The target is a RelE/ParE family toxin from a type II toxin-antitoxin system of an Anaerolineales bacterium, possibly one domain of it: MKAKILWLESALQDLEALSAKDIDLILRRVDLLSTFSFMGAPMLFDEWEGYRQLICGNQRVIYQVLEDGKIIEIAYIRHTCQHL

The starting binder is this nanobody, numbered sequentially along its chain: EVQLQASGGGFVQPGGSLRLSCAASGYTSGIINVGWFRQAPGKEREFVSAINTLSGSLTYYADSVKGRFTISRDNSKNTVYLQMNSLRAEDTATYYCAPAIGYSDVYDEDDYGYWGQGTQVTVSS

In silico complex, binder last:
């Protein structure tokens, strides 16, 4: 039914640098991925093959859909102005 | 490894108050949420309340306790509190707290691990 959201240590570290307001928005938006796993856009760069991005204000959540849709793995949080 | 310990239970009359504490020992890295669950004899463990530890401002409550219970966190002591007001007989249960590490589904008991001993709350006239 719902996919499990798994936060990698890299993504948790990225969150620690953000304001509480940005963290709250990201957590609310990421929760939707458990039901709408493909709502983020695919990342089209070679080094990001298989990754998707979900825009949350001025941050992008970089994630993968794994285990045939059972796991959503949150890998990185990057500012929307940051080179990928 | 994270160790969480629940305390502060006791016997109170209906309408009374108790404050439960959930204290961490050791490192708390990777904890997304700290949740309170309760289990009455003969019933399944049920979600009570949770607080997000990354922002510290996002809180969650079961419908049965909204308006009566308040979850909070004391950053300086690495402790989560559950203030329980207007207690009723149906609040009688063993209360457990647990961390959610890596997984972030607040309401799913399976996302919480390292269950410690609970603390008994008994509400009776």

The site has two parts. The nanobody's CDR3 runs along the target's K4 to W7 strand, while CDR1 and CDR2 meet a helical surface including L12, I23, D24 and L27. All structures and binding effects here are computed, not measured, and may be mistaken.

Step 1 changes the binder's S to I at position 55 and D to Q at 111. S55 touches the target's A20 and I23 and hydrogen bonds to D24; D111 forms a salt bridge with its K4. Predicted binding is weaker, with no reliable pose. Losing either polar interaction could be responsible.

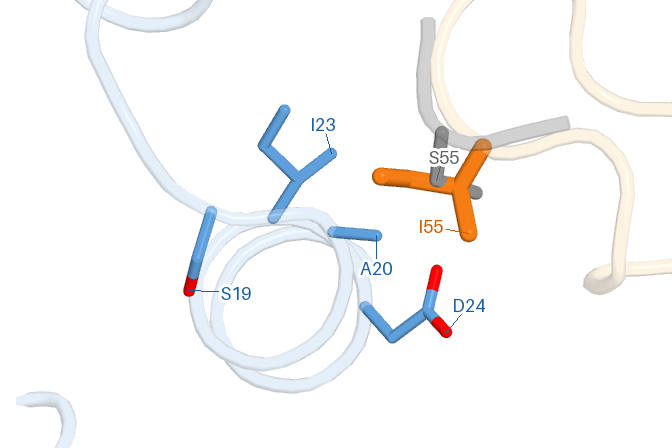
S to I at 55, overlaid on the earlier pose near A20, I23 and D24, with the old side chain gray, the new one orange and target residues blue. Dashes in these pictures mark polar contacts in a single prediction; some don't hold up in repeat predictions, and the text doesn't count them.

Step 2 makes three substitutions: G to R at position 30, G to L at 102 and Y to F at 103. G30 grazes the target's E9 and L12, G102 pairs with its W7 backbone, and Y103 rests on K4 and L6. The variant is inferior by the score. The model cannot place it confidently, leaving the cause open.

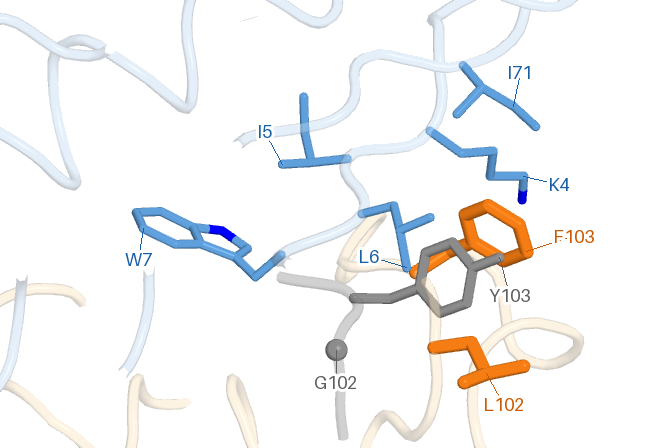
Y to F at 103 and G to L at 102, beside target K4 to W7.

Step 3 tries I to R at position 32 and Y to R at 103. These sit against the target's W7 and L12, and its K4 and L6, respectively. Predicted binding is reduced and the pose is uncertain. Charged side chains probably suit these largely greasy patches poorly.

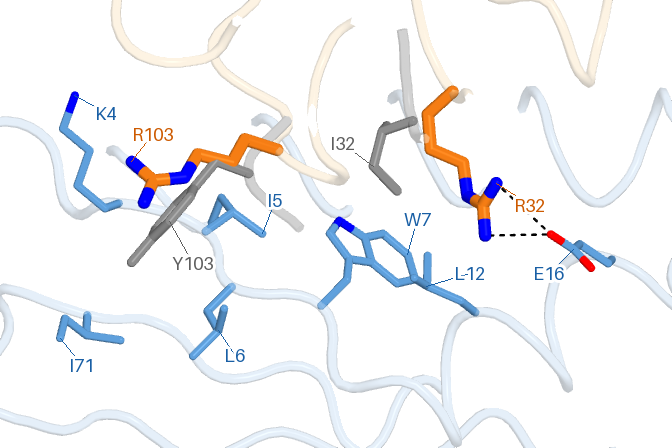
Y to R at 103 and I to R at 32, near target K4, L6, W7 and L12.

In step 4, S to D at position 57 replaces a hydrogen bond partner of the target's D24, and D to R at 111 replaces a salt bridge partner of its K4. This design is less likely to bind, by the model. No dependable pose emerges, but both substitutions could bring like charges together.

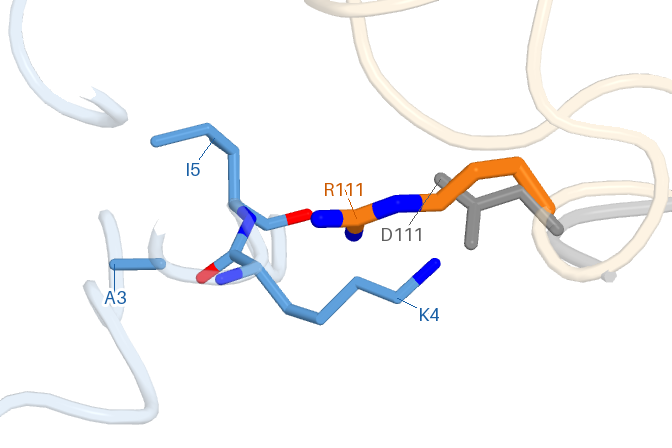
D to R at 111, overlaid on the earlier pose near target K4.

Step 5 combines S to F at position 29, L to R at 54 and Y to F at 103. S29 only brushes the target's E9, L54 lies on L12, and Y103 covers K4 and L6. Predicted binding is weaker, and the placement unclear. Putting a charge at hydrophobic position 54 is one possible cause.

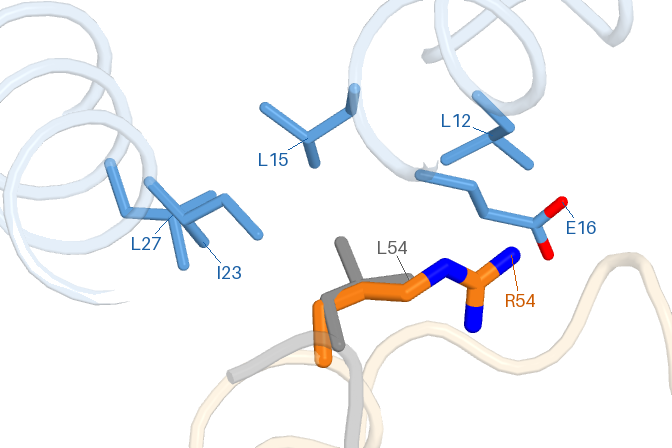
L to R at 54, near target L12, L15 and L27.

Step 6 is S to G at position 104 alone. The serine pairs with the target's I5 backbone and hydrogen bonds to W7. Predicted binding is reduced, without a trustworthy pose. Glycine lacks the hydroxyl and may also loosen the loop.

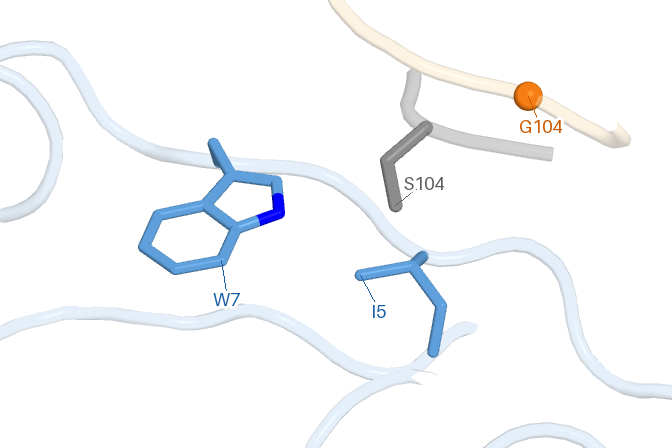
S to G at 104, beside target I5 and W7.

Step 7 repeats S to G at position 104, next to the target's I5 and W7, and adds S to G at 29, at the edge of E9. Predicted binding is essentially unchanged. G104 keeps the I5 backbone bond, G29 makes no lasting contact, and the binder's D111 stops packing against K4. These contacts do not explain the difference from step 6.

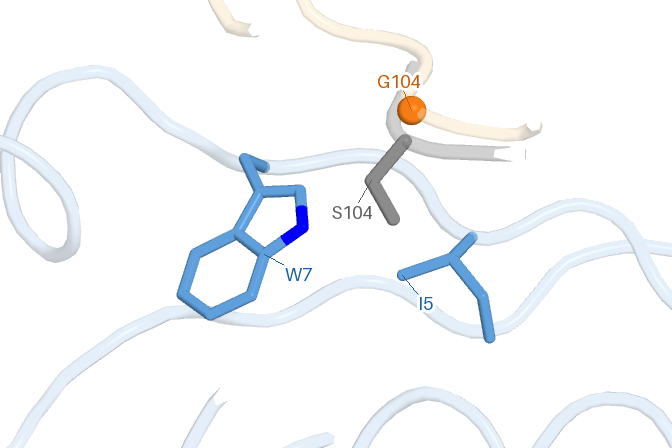
S to G at 104 in the double variant, with target I5 and W7.

Step 8 uses G to I at position 102 and S to M at 104, the residues paired with the target's W7 and I5 backbone. The result is inferior by the score and has no settled pose. Branching at 102 or the lost hydroxyl at 104 might disturb the pairing.

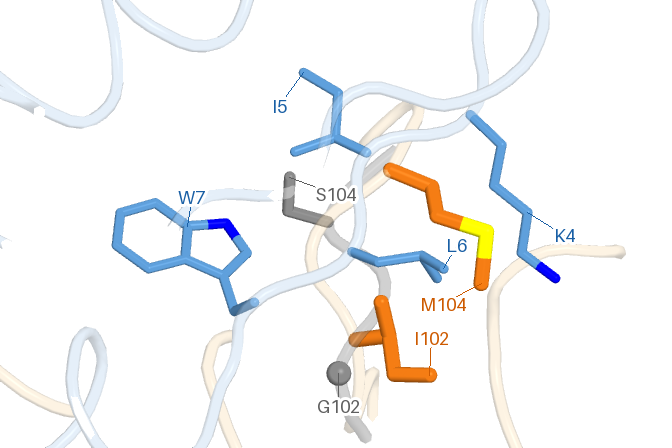
S to M at 104 and G to I at 102, along target K4 to W7.

Step 9 takes G to R at position 30, which skims the target's E9 and L12, and G to D at 113, which has no stable target contact. Predicted binding is stronger, and both substitutions join the best design so far. R30 forms salt bridges with the target's E9 and E16 and lies against L12 and E16, while D113 stays off the interface. Arginine's reach into this acidic patch is the likelier reason, though it is not tested alone.

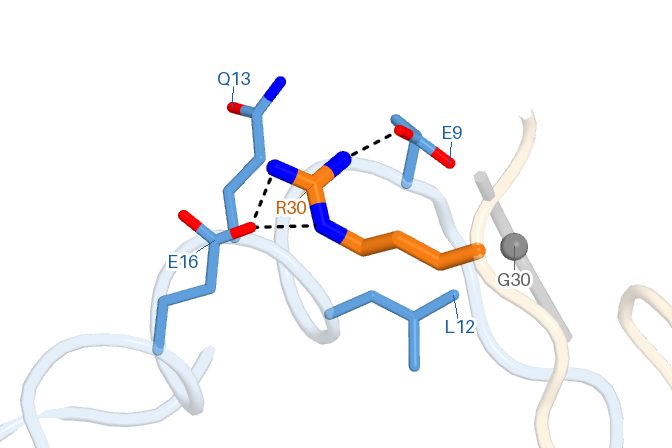
G to R at 30, with target E9, L12, Q13 and E16.

Step 10 tries S to F at position 29, now clear of the target, with G to L at 102 and Y to F at 103, which meet its W7, K4 and L6. Predicted binding is much weaker and no convincing pose appears. The CDR3 pair, shared with step 2, may be poorly tolerated in this background.

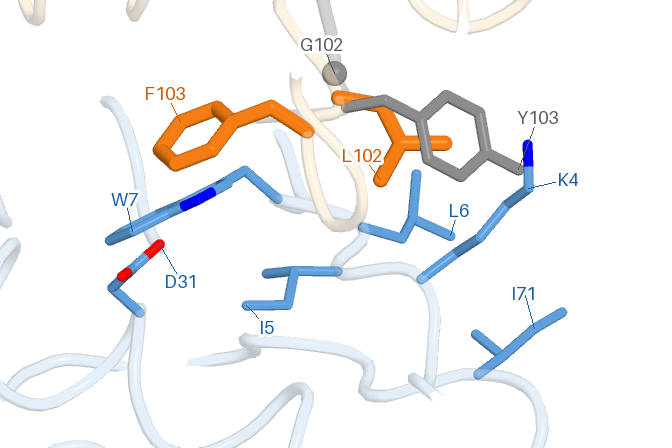
Y to F at 103 and G to L at 102, near target K4 to W7 and I71.

Step 11 isolates S to F at position 29, where the serine holds no target contact. Predicted binding is about the same, so the substitution is dropped. F29 also stays clear, which suggests that step 10's loss involves the CDR3 changes.

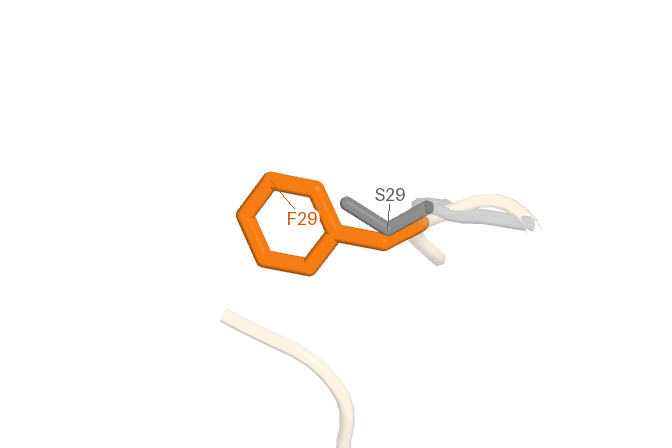
S to F at 29, with no target residue close enough to draw.

Step 12 is D to N at position 105, where the aspartate forms a salt bridge with the target's K2. Predicted binding is greatly improved, making this the best design so far. N105 hydrogen bonds to the backbone of the target's A3 and I5 and packs against K4. The binder's L58 gains contact with R28 and S104 with W7, while L54 leaves L12. An amide can donate hydrogen bonds as well as accept them, which probably fits the strand edge better than a carboxylate does.

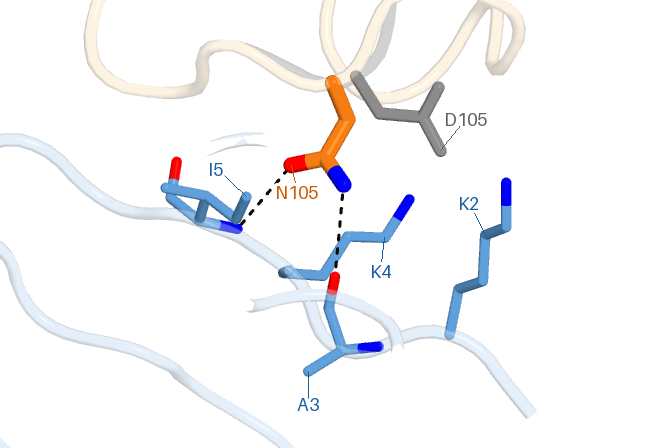
D to N at 105, beside target K2, A3, K4 and I5.

Step 13 brings S to L at position 57, G to S at 102 and D to E at 108. The old residues bond to the target's D24, W7 backbone and K4, respectively. The variant is superior by the score and becomes the best design so far. L57 leans on D24, S102 retains the backbone bond, and E108 hardly reaches K4. The binder's D110 picks up a salt bridge to that lysine, while D111 loses its packing there. No single substitution can be credited.

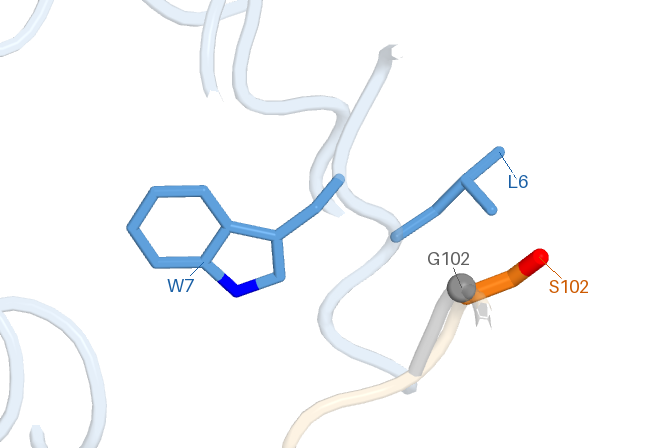
G to S at 102, beside target L6 and W7.

Step 14 tests L to R at position 54 alone, the leucine now resting on the target's L27. The design is far less likely to bind, by the model, and its pose is unresolved. This hydrophobic patch seems a poor home for a charge, consistent with step 5.

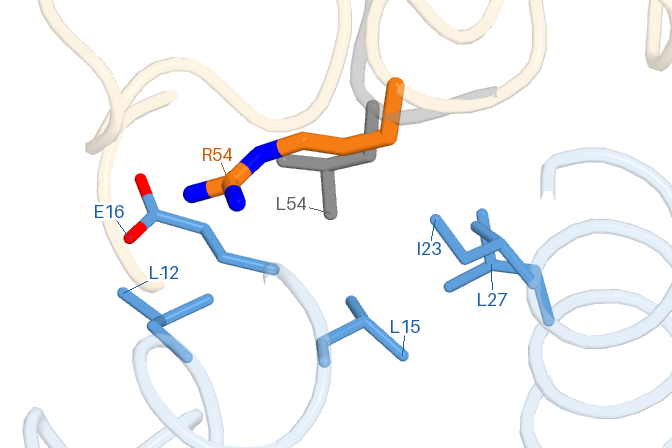
L to R at 54, among target L12, L15, I23 and L27.

Step 15 pairs L to S at position 57, which lies on the target's D24, with S to G at 104, which engages I5 and W7. Predicted binding is sharply reduced, with no reliable placement. Both changes remove side chain packing, so either could contribute.

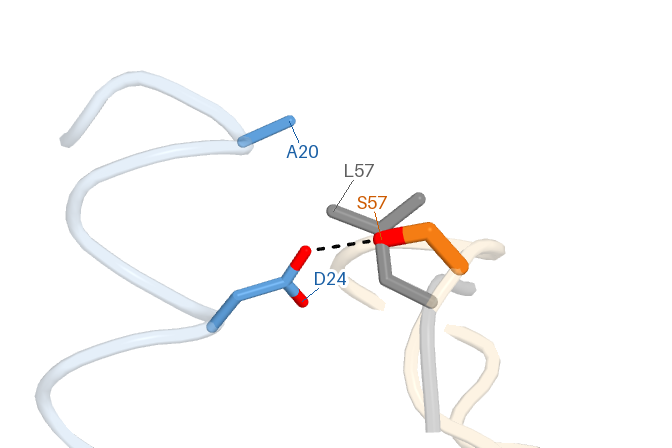
L to S at 57, near target A20 and D24.

Step 16 makes only S to G at position 104, where the serine bonds to the target's I5 and W7 and packs on the latter. Predicted binding is much weaker. The I5 backbone bond survives, but the W7 contacts go, as do the binder's L54 contact with L27 and D110 salt bridge with K4. The serine appears to help seat this design, although step 7 shows that its importance varies with context.

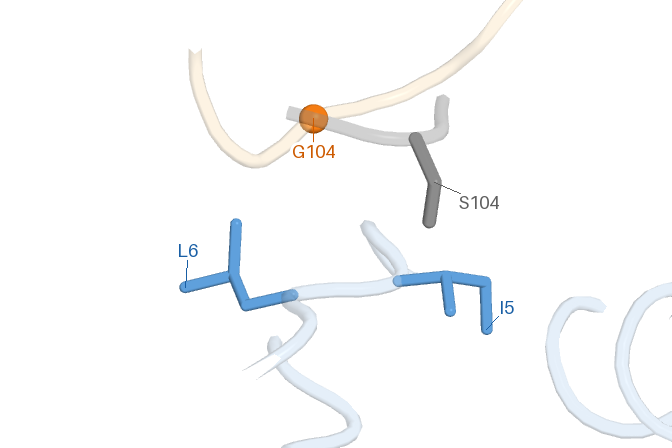
S to G at 104 near target I5 and L6, with the old binder overlaid on the new pose.

Step 17 tries S to L at position 102, paired with the target's W7, and Y to F at 103, lying on K4 and L6. Predicted binding is roughly unchanged, and neither is kept. L102 preserves the backbone bond and touches L6, while F103 packs as tyrosine does. Given steps 2 and 10, tolerance for this pair seems to depend on the rest of the binder.

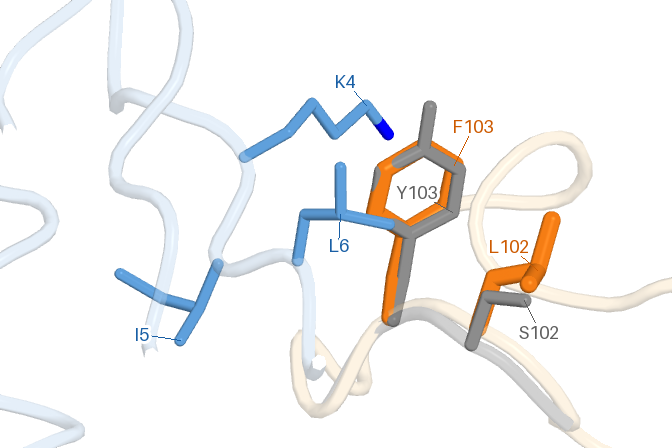
Y to F at 103 and S to L at 102, beside target K4, I5 and L6.

Step 18 combines L to Y at position 54, S to G at 104 and N to D at 105. The old residues contact the target's L27, its I5 and W7, and its A3 to I5 stretch, respectively. The variant is far inferior by the score. Y54 shifts onto the target's L12, L15 and E16, G104 keeps only the I5 bond, and D105 just grazes K2. The binder's S55 loses I23 and D24, and D110 loses K4. Steps 12 and 16 suggest the CDR3 changes could account for this, so tyrosine's own effect is unknown.

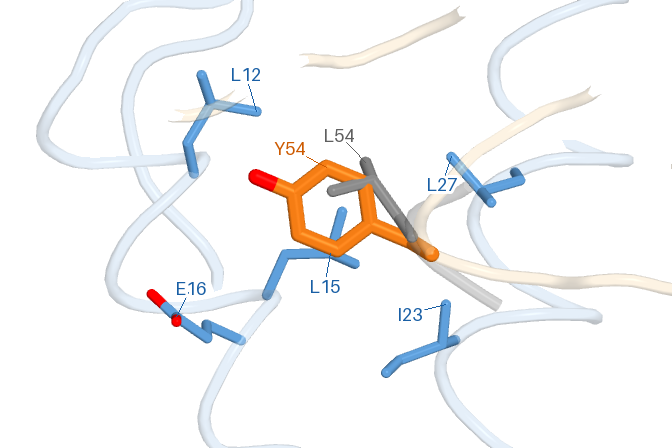
L to Y at 54, with target L12, L15, E16 and L27.

The best design overall comes from step 13 and carries R30, L57, S102, N105, E108 and D113. Its predicted binding is much stronger than the starting nanobody's, and its modelled interface is confident: EVQLQASGGGFVQPGGSLRLSCAASGYTSRIINVGWFRQAPGKEREFVSAINTLSGLLTYYADSVKGRFTISRDNSKNTVYLQMNSLRAEDTATYYCAPAISYSNVYEEDDYDYWGQGTQVTVSS

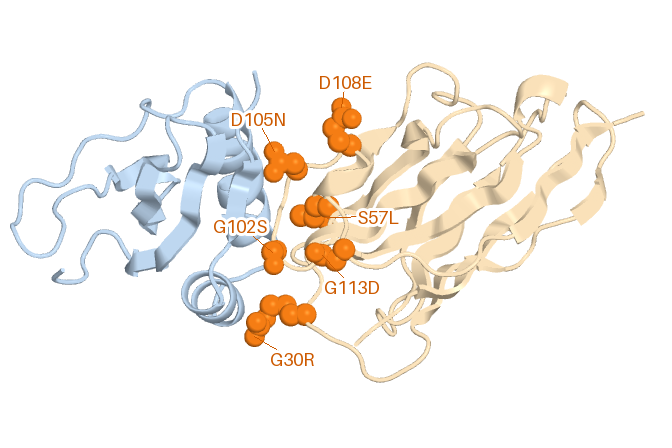
The final complex, with the target pale blue, the binder pale orange and side chains changed from the start as orange spheres.

For this target, the predictions favor a CDR3 that pairs with the K4 to W7 strand through the backbone at binder positions 102 and 104. The clearest side chain preferences are asparagine at 105 for the target's A3 and I5 backbone, and serine at 104 for W7. Keep an aromatic ring at 103 over K4 and L6, and acids at 110 and 111 near K4.

On the helical side, the favored design has arginine at 30 reaching the target's E9 and E16, and hydrophobic residues at 32, 54, 57 and 58 covering W7, L12, D24, L27 and R28. Its N52 and S55 add contacts with L27, I23 and D24, while position 29 offers little. Avoid arginine at 54, glycine at 104 and aspartate at 105. On weaker evidence from combined substitutions, also avoid charges on the other greasy patches and like charges facing the target's D24 or K4.